Scientist: A single leucine, sitting in a loop and approached by aromatic side chains from both antibody chains, marks this site on a DZANK-type domain-containing protein from the FCB group.

The target sequence, possibly one domain of the protein, is: MKKEVTDQKYKICPNCSFFCSISESDEYCSLCGAKLIDICLNCGESITNPYAQFCKYCGAQYPGRKKDEKKSKREMKF

The starting antibody Fv is: VH: DVQLVESGGGLVQPGGSLRLSCTVSGITRGKYIMTWVRQAPGKGLEYIGYIDDDGSTNYADSVKGRFTISKDTSKNTVYLQMNSLRAEDTAVYYCARQFEGYNFLSLWGQGTLVTVSS VL: DIQMTQSPSTLSASVGDRVTITCQSSQNLSSPIYISWYQQKPGKAPKLLIYWASILDSGVPSRFSGSGSGTEFTLTISSLQPDDFATYYCAGKDSSGRTTFGQGTKLEIK

This is the structural model for those sequences.
Amino acid sequence: MKKEVTDQKYKICPNCSFFCSISESDEYCSLCGAKLIDICLNCGESITNPYAQFCKYCGAQYPGRKKDEKKSKREMKF
Amino acid sequence: DVQLVESGGGLVQPGGSLRLSCTVSGITRGKYIMTWVRQAPGKGLEYIGYIDDDGSTNYADSVKGRFTISKDTSKNTVYLQMNSLRAEDTAVYYCARQFEGYNFLSLWGQGTLVTVSS
Amino acid sequence: DIQMTQSPSTLSASVGDRVTITCQSSQNLSSPIYISWYQQKPGKAPKLLIYWASILDSGVPSRFSGSGSGTEFTLTISSLQPDDFATYYCAGKDSSGRTTFGQGTKLEIK
């Protein structure tokens, strides 16, 4: 059994830097209103690092991610 | 990287049959819907049908009853069985993938040409 | 079934121009998540450009944008580049899961 894999999944905003845990009820970004995504749109794998610019499984770029983009202040405290 | 590769196109006589394949190569996870879309020479894109992760299908009225979509999950392959082919079925046939819950065709193959001619 | 009507059928413009392509659905799409835009160059497969009406696919230049709701949706190129010479298709998804394409807009660079 892989350690920690099932505990750390996220939804990310494809338009801005917002994210939340997969367990939250959010369907839409509370910052910009875009519908959230919870998978890599290239390979379908779950998102386990909401700060990553690239999917660690297939290397495809996540939408909305930019280097040094401001993160949601609420999400950063967790 | 993830790719869709269509195969099985060629020249076939009217009334004949042909089976197209669409194979997913590369790492892919999750539930997805595979859609067939065709494009007649010089024309626009035309929806043909889909098969979802559960095996449920939908077909455009123009092909219903003549075309059948099926899949072999062990081979990561979706099939388009085309029967009773007509001249107007001449087109490039694309497969395109949609993840469940994501209402857009995120990945397209390069297409395979089907020519229906005497 | 829904119908997607694009206008114009052909658009001619110069490099640097702002261009807009319109797509109208025959029925109210209850959410913009059912609208996507595709770019196709001659001899090539279509490529996803915009999904959920306004979200750029990864790698799509920021000069592209999408907007709209209800029955009318637009694709805009803010400063036309030579690489943008292509045919553009909108697509809508209905409640049965069927995808319907507009008839296409051929963008010609003058």

What surrounds that leucine?

Colleague: Target Leu41 meets heavy Phe99, heavy Tyr102, heavy Phe104 and light Tyr51. Numbering is sequential along each chain, and residues not marked heavy or light are the target's. Every structure and binding effect here is computed rather than measured.

Scientist: The first round is heavy Gln98→Glu, at a CDR-H3 position with no stable target contact. What happens?

Colleague: Predicted affinity is higher, so this becomes the baseline, the best design so far. The glutamate makes no lasting contact either, and light Ser58 stops packing against Gln61, so the contacts don't explain the gain.

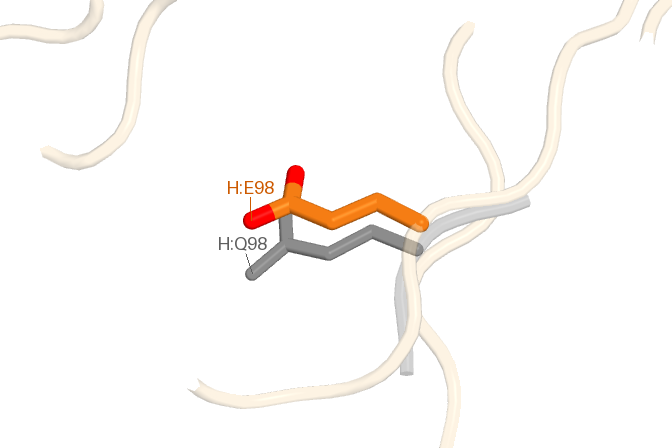
Heavy Gln98→Glu, with the old side chain gray and the new one orange; target residues, blue in close-ups, are too distant to appear. In every panel, a dashed line is a polar contact in that particular model; the text follows the consensus of the predictions, so the two can differ.

Scientist: Heavy Phe104, in the same loop, rests against Leu41. What about heavy Phe104→Pro?

Colleague: It underperforms badly in silico and is dropped. No reliable pose emerges. Proline may distort the loop as well as removing the aromatic ring.

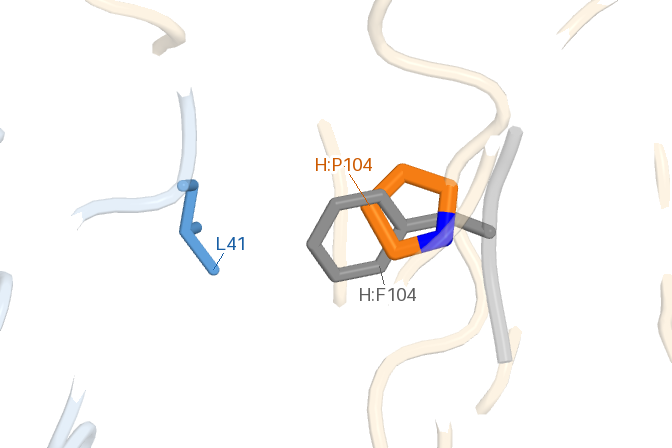
Heavy Phe104→Pro beside target Leu41.

Scientist: Light Tyr51 reaches Leu41 from the framework. How does light Tyr51→Phe fare?

Colleague: It outperforms the baseline in silico and is carried forward. The ring keeps Leu41 and adds Pro63, while light Ser58 packs against Gln61 again. Without its hydroxyl, the ring probably suits this nonpolar patch better.

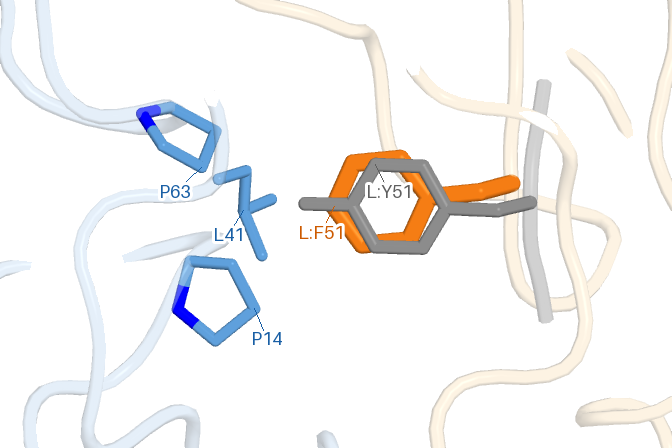
Light Tyr51→Phe with target Pro14, Leu41 and Pro63.

Scientist: And heavy Ile27→Gln in CDR-H1, where the isoleucine only grazes Cys43 and Glu45?

Colleague: Predicted affinity is about the same, so the baseline stays. Glutamine just brushes Cys43, and heavy Arg97 loses its hydrogen bond to the Leu41 backbone. The mutated position seems peripheral.

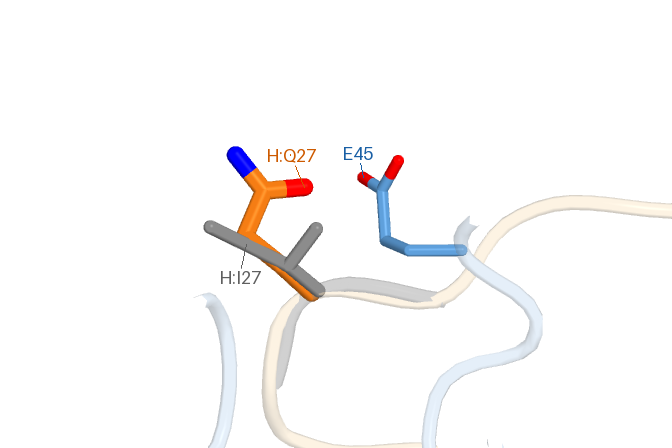
Heavy Ile27→Gln near target Glu45.

Scientist: What if heavy Phe104→Leu replaces a ring on Leu41 with a branched side chain?

Colleague: The two designs are roughly level in silico, and phenylalanine stays. Leucine makes only faint contact with Leu41, heavy Phe99 gains Cys43, and heavy Thr28 loses its hydrogen bond to the Cys43 backbone. A ring appears dispensable here if a fairly large hydrophobic side chain remains.

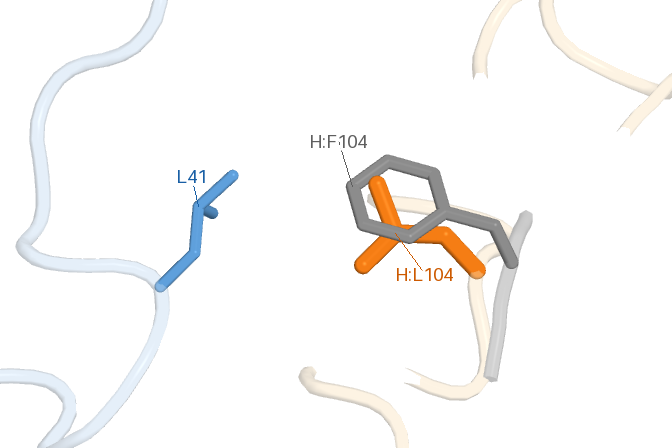
Heavy Phe104→Leu beside target Leu41.

Scientist: Next is heavy Phe99→Met + light Ser58→Thr. The phenylalanine, in CDR-H3, covers Ile39, Leu41, Asn42 and Gly44. The serine, in CDR-L2, lies against Gln61 and hydrogen-bonds to its backbone.

Colleague: Predicted affinity is much lower, and neither is kept. Threonine preserves the serine's contacts, but methionine reaches only Ile39. That points toward the lost ring, although this round cannot separate the mutations.

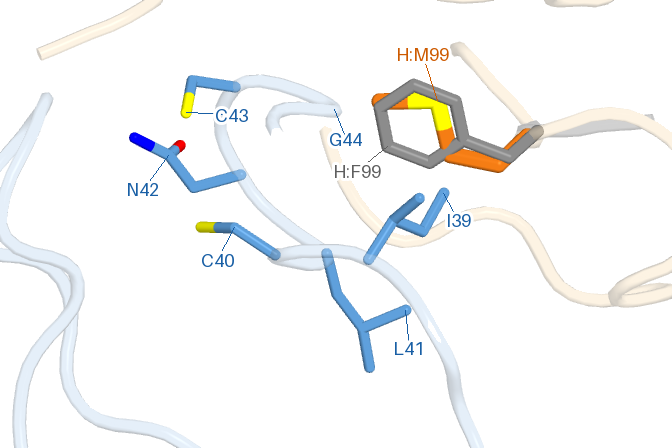
Heavy Phe99→Met against the target stretch from Ile39 to Gly44.

Scientist: Light Ile55, in CDR-L2, sits against Pro14 and Asn15. What does light Ile55→Lys do?

Colleague: It falls far below the baseline in silico and is discarded. The complex cannot be modelled with confidence. Plausibly, a long, charged side chain is a poor partner for the nonpolar ring of Pro14.

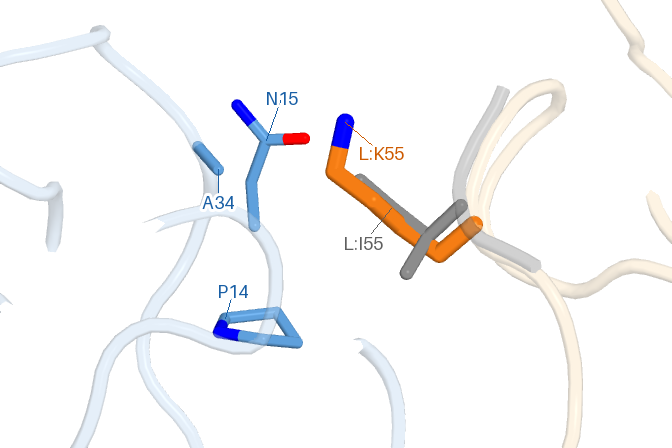
Light Ile55→Lys with target Pro14, Asn15 and Ala34.

Scientist: And heavy Phe99→Met alone, replacing the ring over Ile39, Leu41, Asn42 and Gly44?

Colleague: Predicted affinity is again much lower, so the baseline holds. Only the Ile39 contact survives, and heavy Arg97 loses its bond to the Leu41 backbone. This mutation suffices for a large loss, probably because a flexible chain cannot cover the loop as a flat ring does.

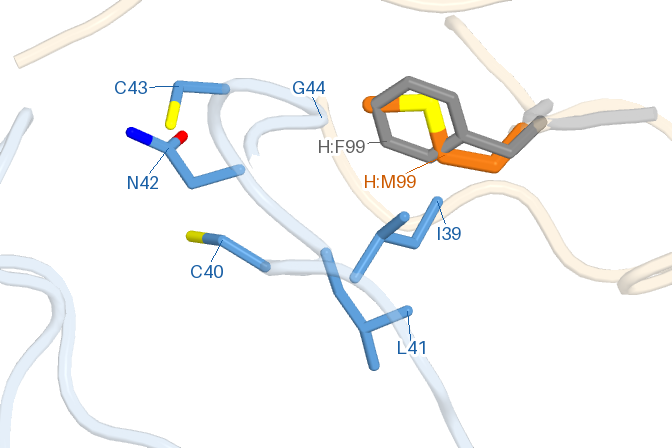
Heavy Phe99→Met with target Ile39, Leu41, Asn42 and Gly44 and their neighbours.

Scientist: How about light Ile55→Leu + light Ser58→His, where the old residues meet Pro14 and Asn15 on one hand and Gln61 on the other?

Colleague: The pair underperforms in silico and is set aside. Leucine keeps both partners, and heavy Phe99 gains Cys43. Histidine still leans on Gln61 but lacks the backbone hydrogen bond. Either that missing bond or leucine's different shape could be responsible.

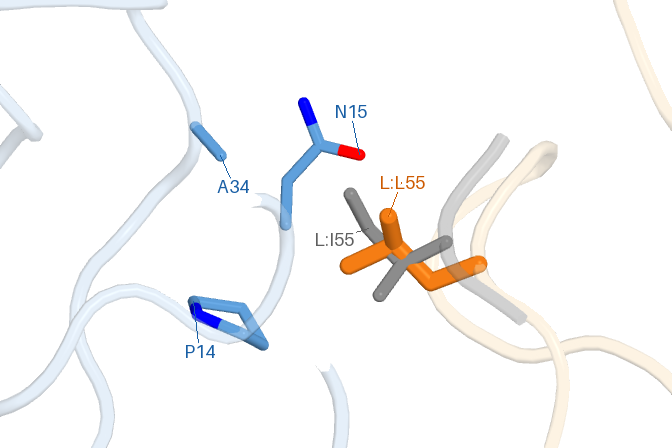
Light Ile55→Leu with target Pro14, Asn15 and Ala34.

Scientist: Now heavy Phe99→Ser + heavy Tyr102→Leu. The phenylalanine covers the loop around Leu41. The tyrosine, also in CDR-H3, contacts Ile37, Ile39 and Leu41 and hydrogen-bonds to the backbone and side chain of Asp38.

Colleague: Predicted affinity drops steeply, and both rings stay. There is no trustworthy pose to read. Removing both likely strips out much of the central packing and the bonds to Asp38, but each mutation's share is unknown.

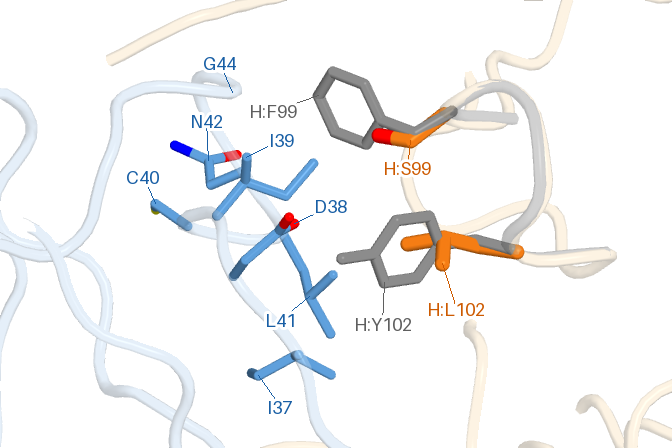
Heavy Phe99→Ser + heavy Tyr102→Leu, laid onto the earlier design's pose, with target Ile37 through Asn42 and Gly44.

Scientist: Heavy Phe104→Tyr adds a hydroxyl to a ring resting on Leu41. What follows?

Colleague: It underperforms by a wide margin in silico and is rejected. Tyrosine hardly reaches Leu41, but that is also true of the tolerated leucine, so weaker contact alone doesn't explain it. Perhaps the hydroxyl finds no room or no bonding partner.

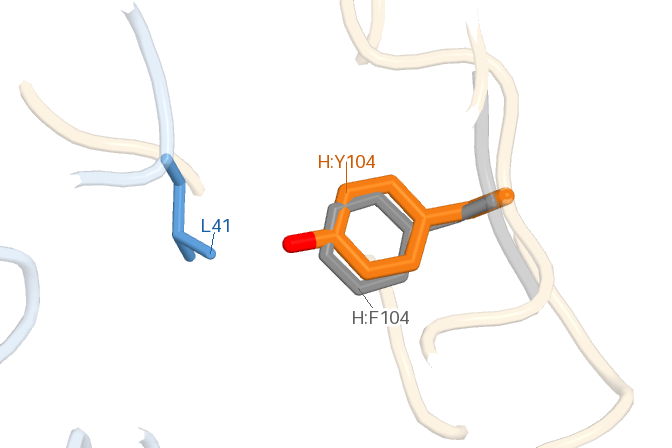
Heavy Phe104→Tyr beside target Leu41.

Scientist: What about light Ile55→Gly, at the contact with Pro14 and Asn15?

Colleague: Predicted affinity is far lower, so isoleucine remains. Glycine holds no persistent contact with the target. Together with the lysine result, this suggests a need for nonpolar bulk.

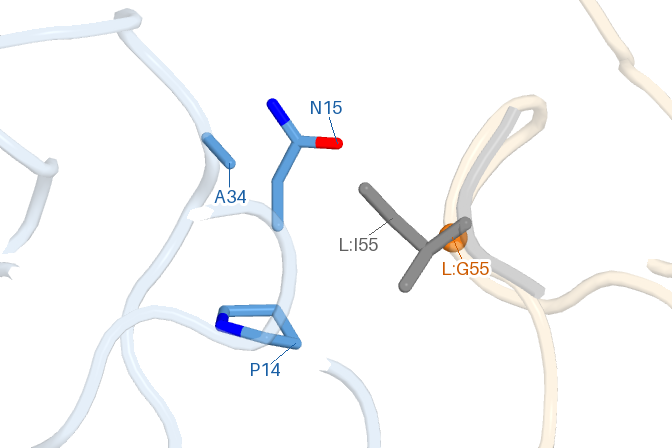
Light Ile55→Gly with target Pro14, Asn15 and Ala34.

Scientist: Light Ser30, in CDR-L1, has no regular partner on the target. How does light Ser30→Gly compare?

Colleague: It is essentially a tie in silico, and the mutation is not adopted. Glycine finds no partner either. Heavy Thr28 loses its bond to the Cys43 backbone, apparently at little cost.

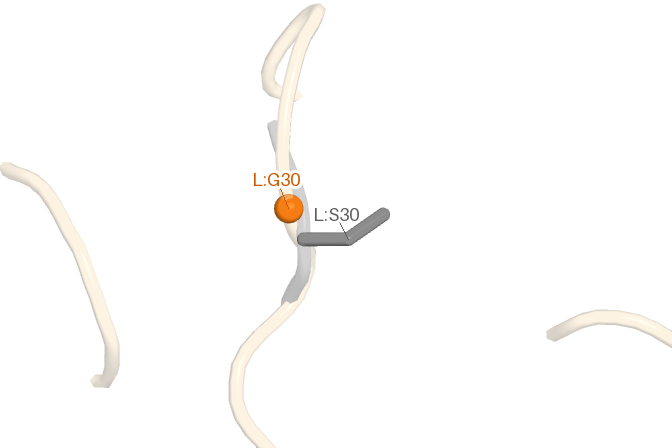
Light Ser30→Gly, with no target residue near enough to draw.

Scientist: Then comes heavy Phe99→Trp + heavy Glu100→Arg. The ring lies over Ile39, Leu41, Asn42 and Gly44, while the glutamate has no stable contact.

Colleague: This pair outperforms the baseline in silico, and both are carried forward. Tryptophan covers Ile39, Leu41, Cys43 and Gly44 and hydrogen-bonds to the Leu41 backbone. Arginine makes no lasting contact, and heavy Thr28 loses its bond to Cys43. A broad ring bearing an NH donor plausibly suits this loop, but the charge reversal could also contribute.

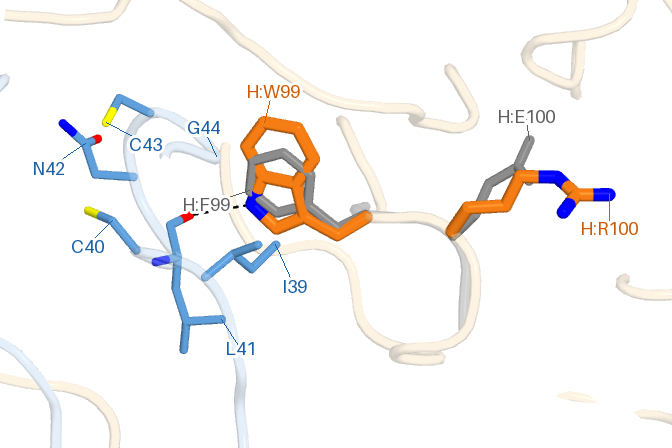
Heavy Phe99→Trp + heavy Glu100→Arg with target Ile39 through Gly44.

Scientist: Heavy Ser106, in CDR-H3, just brushes Leu41. What does heavy Ser106→Thr bring?

Colleague: Predicted affinity is practically unchanged, and serine stays. Threonine touches Leu41 just as lightly, so its extra methyl seems to find little to pack against.

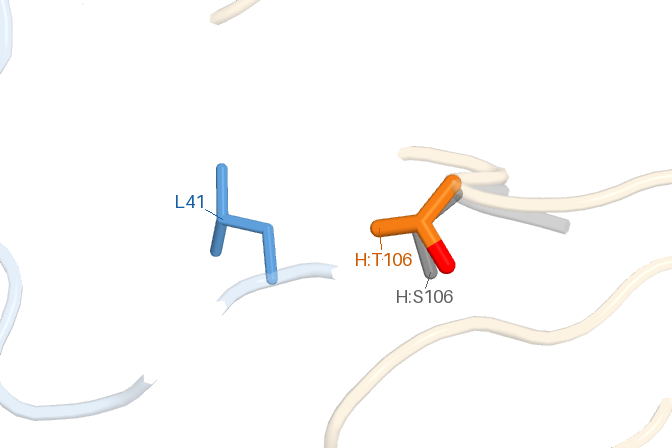
Heavy Ser106→Thr near target Leu41.

Scientist: In this baseline, light Phe51 contacts Pro14, Leu41 and Pro63. What about light Phe51→Val?

Colleague: It strongly underperforms in silico and is not kept. Valine has no sustained target contact. Heavy Val2 also loses Asn42 and light Trp52 loses Leu36, though light Ile33 gains Lys35. Valine is probably too short to bridge the patch, so being hydrophobic isn't enough.

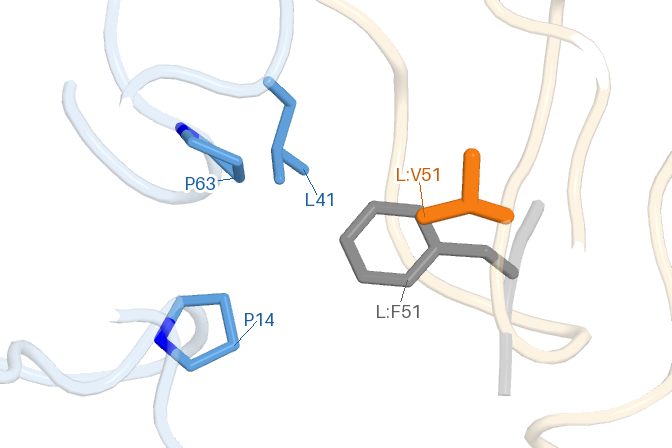
Light Phe51→Val with target Pro14, Leu41 and Pro63.

Scientist: And heavy Trp99→Met, replacing the ring that covers Ile39, Leu41, Cys43 and Gly44 and bonds to the Leu41 backbone?

Colleague: Predicted affinity is lower, so tryptophan stays. Methionine keeps only the packing against Ile39 and Leu41, and heavy Arg97 loses its bond to the Leu41 backbone too. This again suggests a preference for a ring, without settling whether tryptophan alone beats phenylalanine.

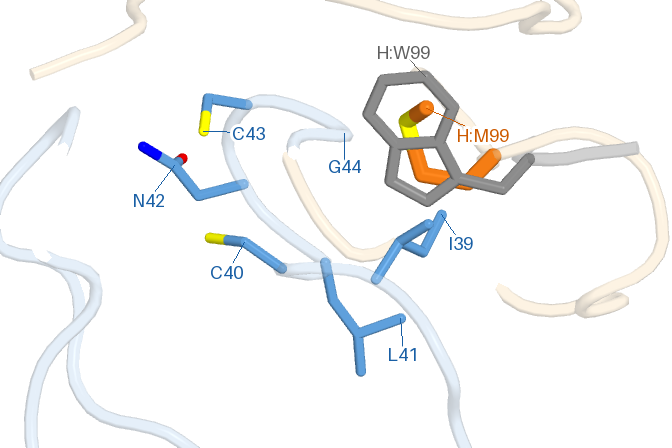
Heavy Trp99→Met with target Ile39 through Gly44.

Scientist: Which design comes out best overall?

Colleague: The one carrying heavy Gln98→Glu + heavy Phe99→Trp + heavy Glu100→Arg + light Tyr51→Phe. Its predicted affinity is much higher than the starting design's, and its interface is modelled with confidence.

Its sequence is: VH: DVQLVESGGGLVQPGGSLRLSCTVSGITRGKYIMTWVRQAPGKGLEYIGYIDDDGSTNYADSVKGRFTISKDTSKNTVYLQMNSLRAEDTAVYYCAREWRGYNFLSLWGQGTLVTVSS VL: DIQMTQSPSTLSASVGDRVTITCQSSQNLSSPIYISWYQQKPGKAPKLLIFWASILDSGVPSRFSGSGSGTEFTLTISSLQPDDFATYYCAGKDSSGRTTFGQGTKLEIK

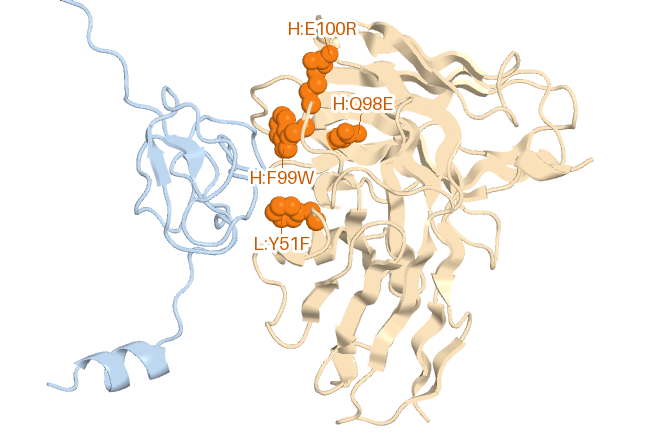
The whole final complex, with the target pale blue, the binder pale orange and side chains that differ from the start as orange spheres.

Scientist: So what does this target want from a binder?

Colleague: The predictions favor hydrophobic packing around Leu41, with hydrogen bonds to the nearby backbone. That means a broad aromatic at heavy 99, phenylalanine at light 51, and phenylalanine or leucine at heavy 104. Against Pro14 and Asn15, they favor nonpolar bulk such as isoleucine at light 55.

The modelled interface also includes heavy Tyr102 bonding to Asp38 and light Trp52 lying along Lys35 to Ile37. Heavy Arg97 bonds to the backbone of Leu41 and Asn42, heavy Arg29 to that of Cys43, and light Ser58 to that of Gln61 and Tyr62. None of these is mutated alone, so their individual worth is uncertain. Heavy Glu98 helps in silico for no visible reason.

The predictions argue against methionine at heavy 99, proline or tyrosine at heavy 104, valine at light 51, and lysine or glycine at light 55. Even a hydroxyl seems to matter beside Leu41, since phenylalanine is favored over tyrosine at both light 51 and heavy 104.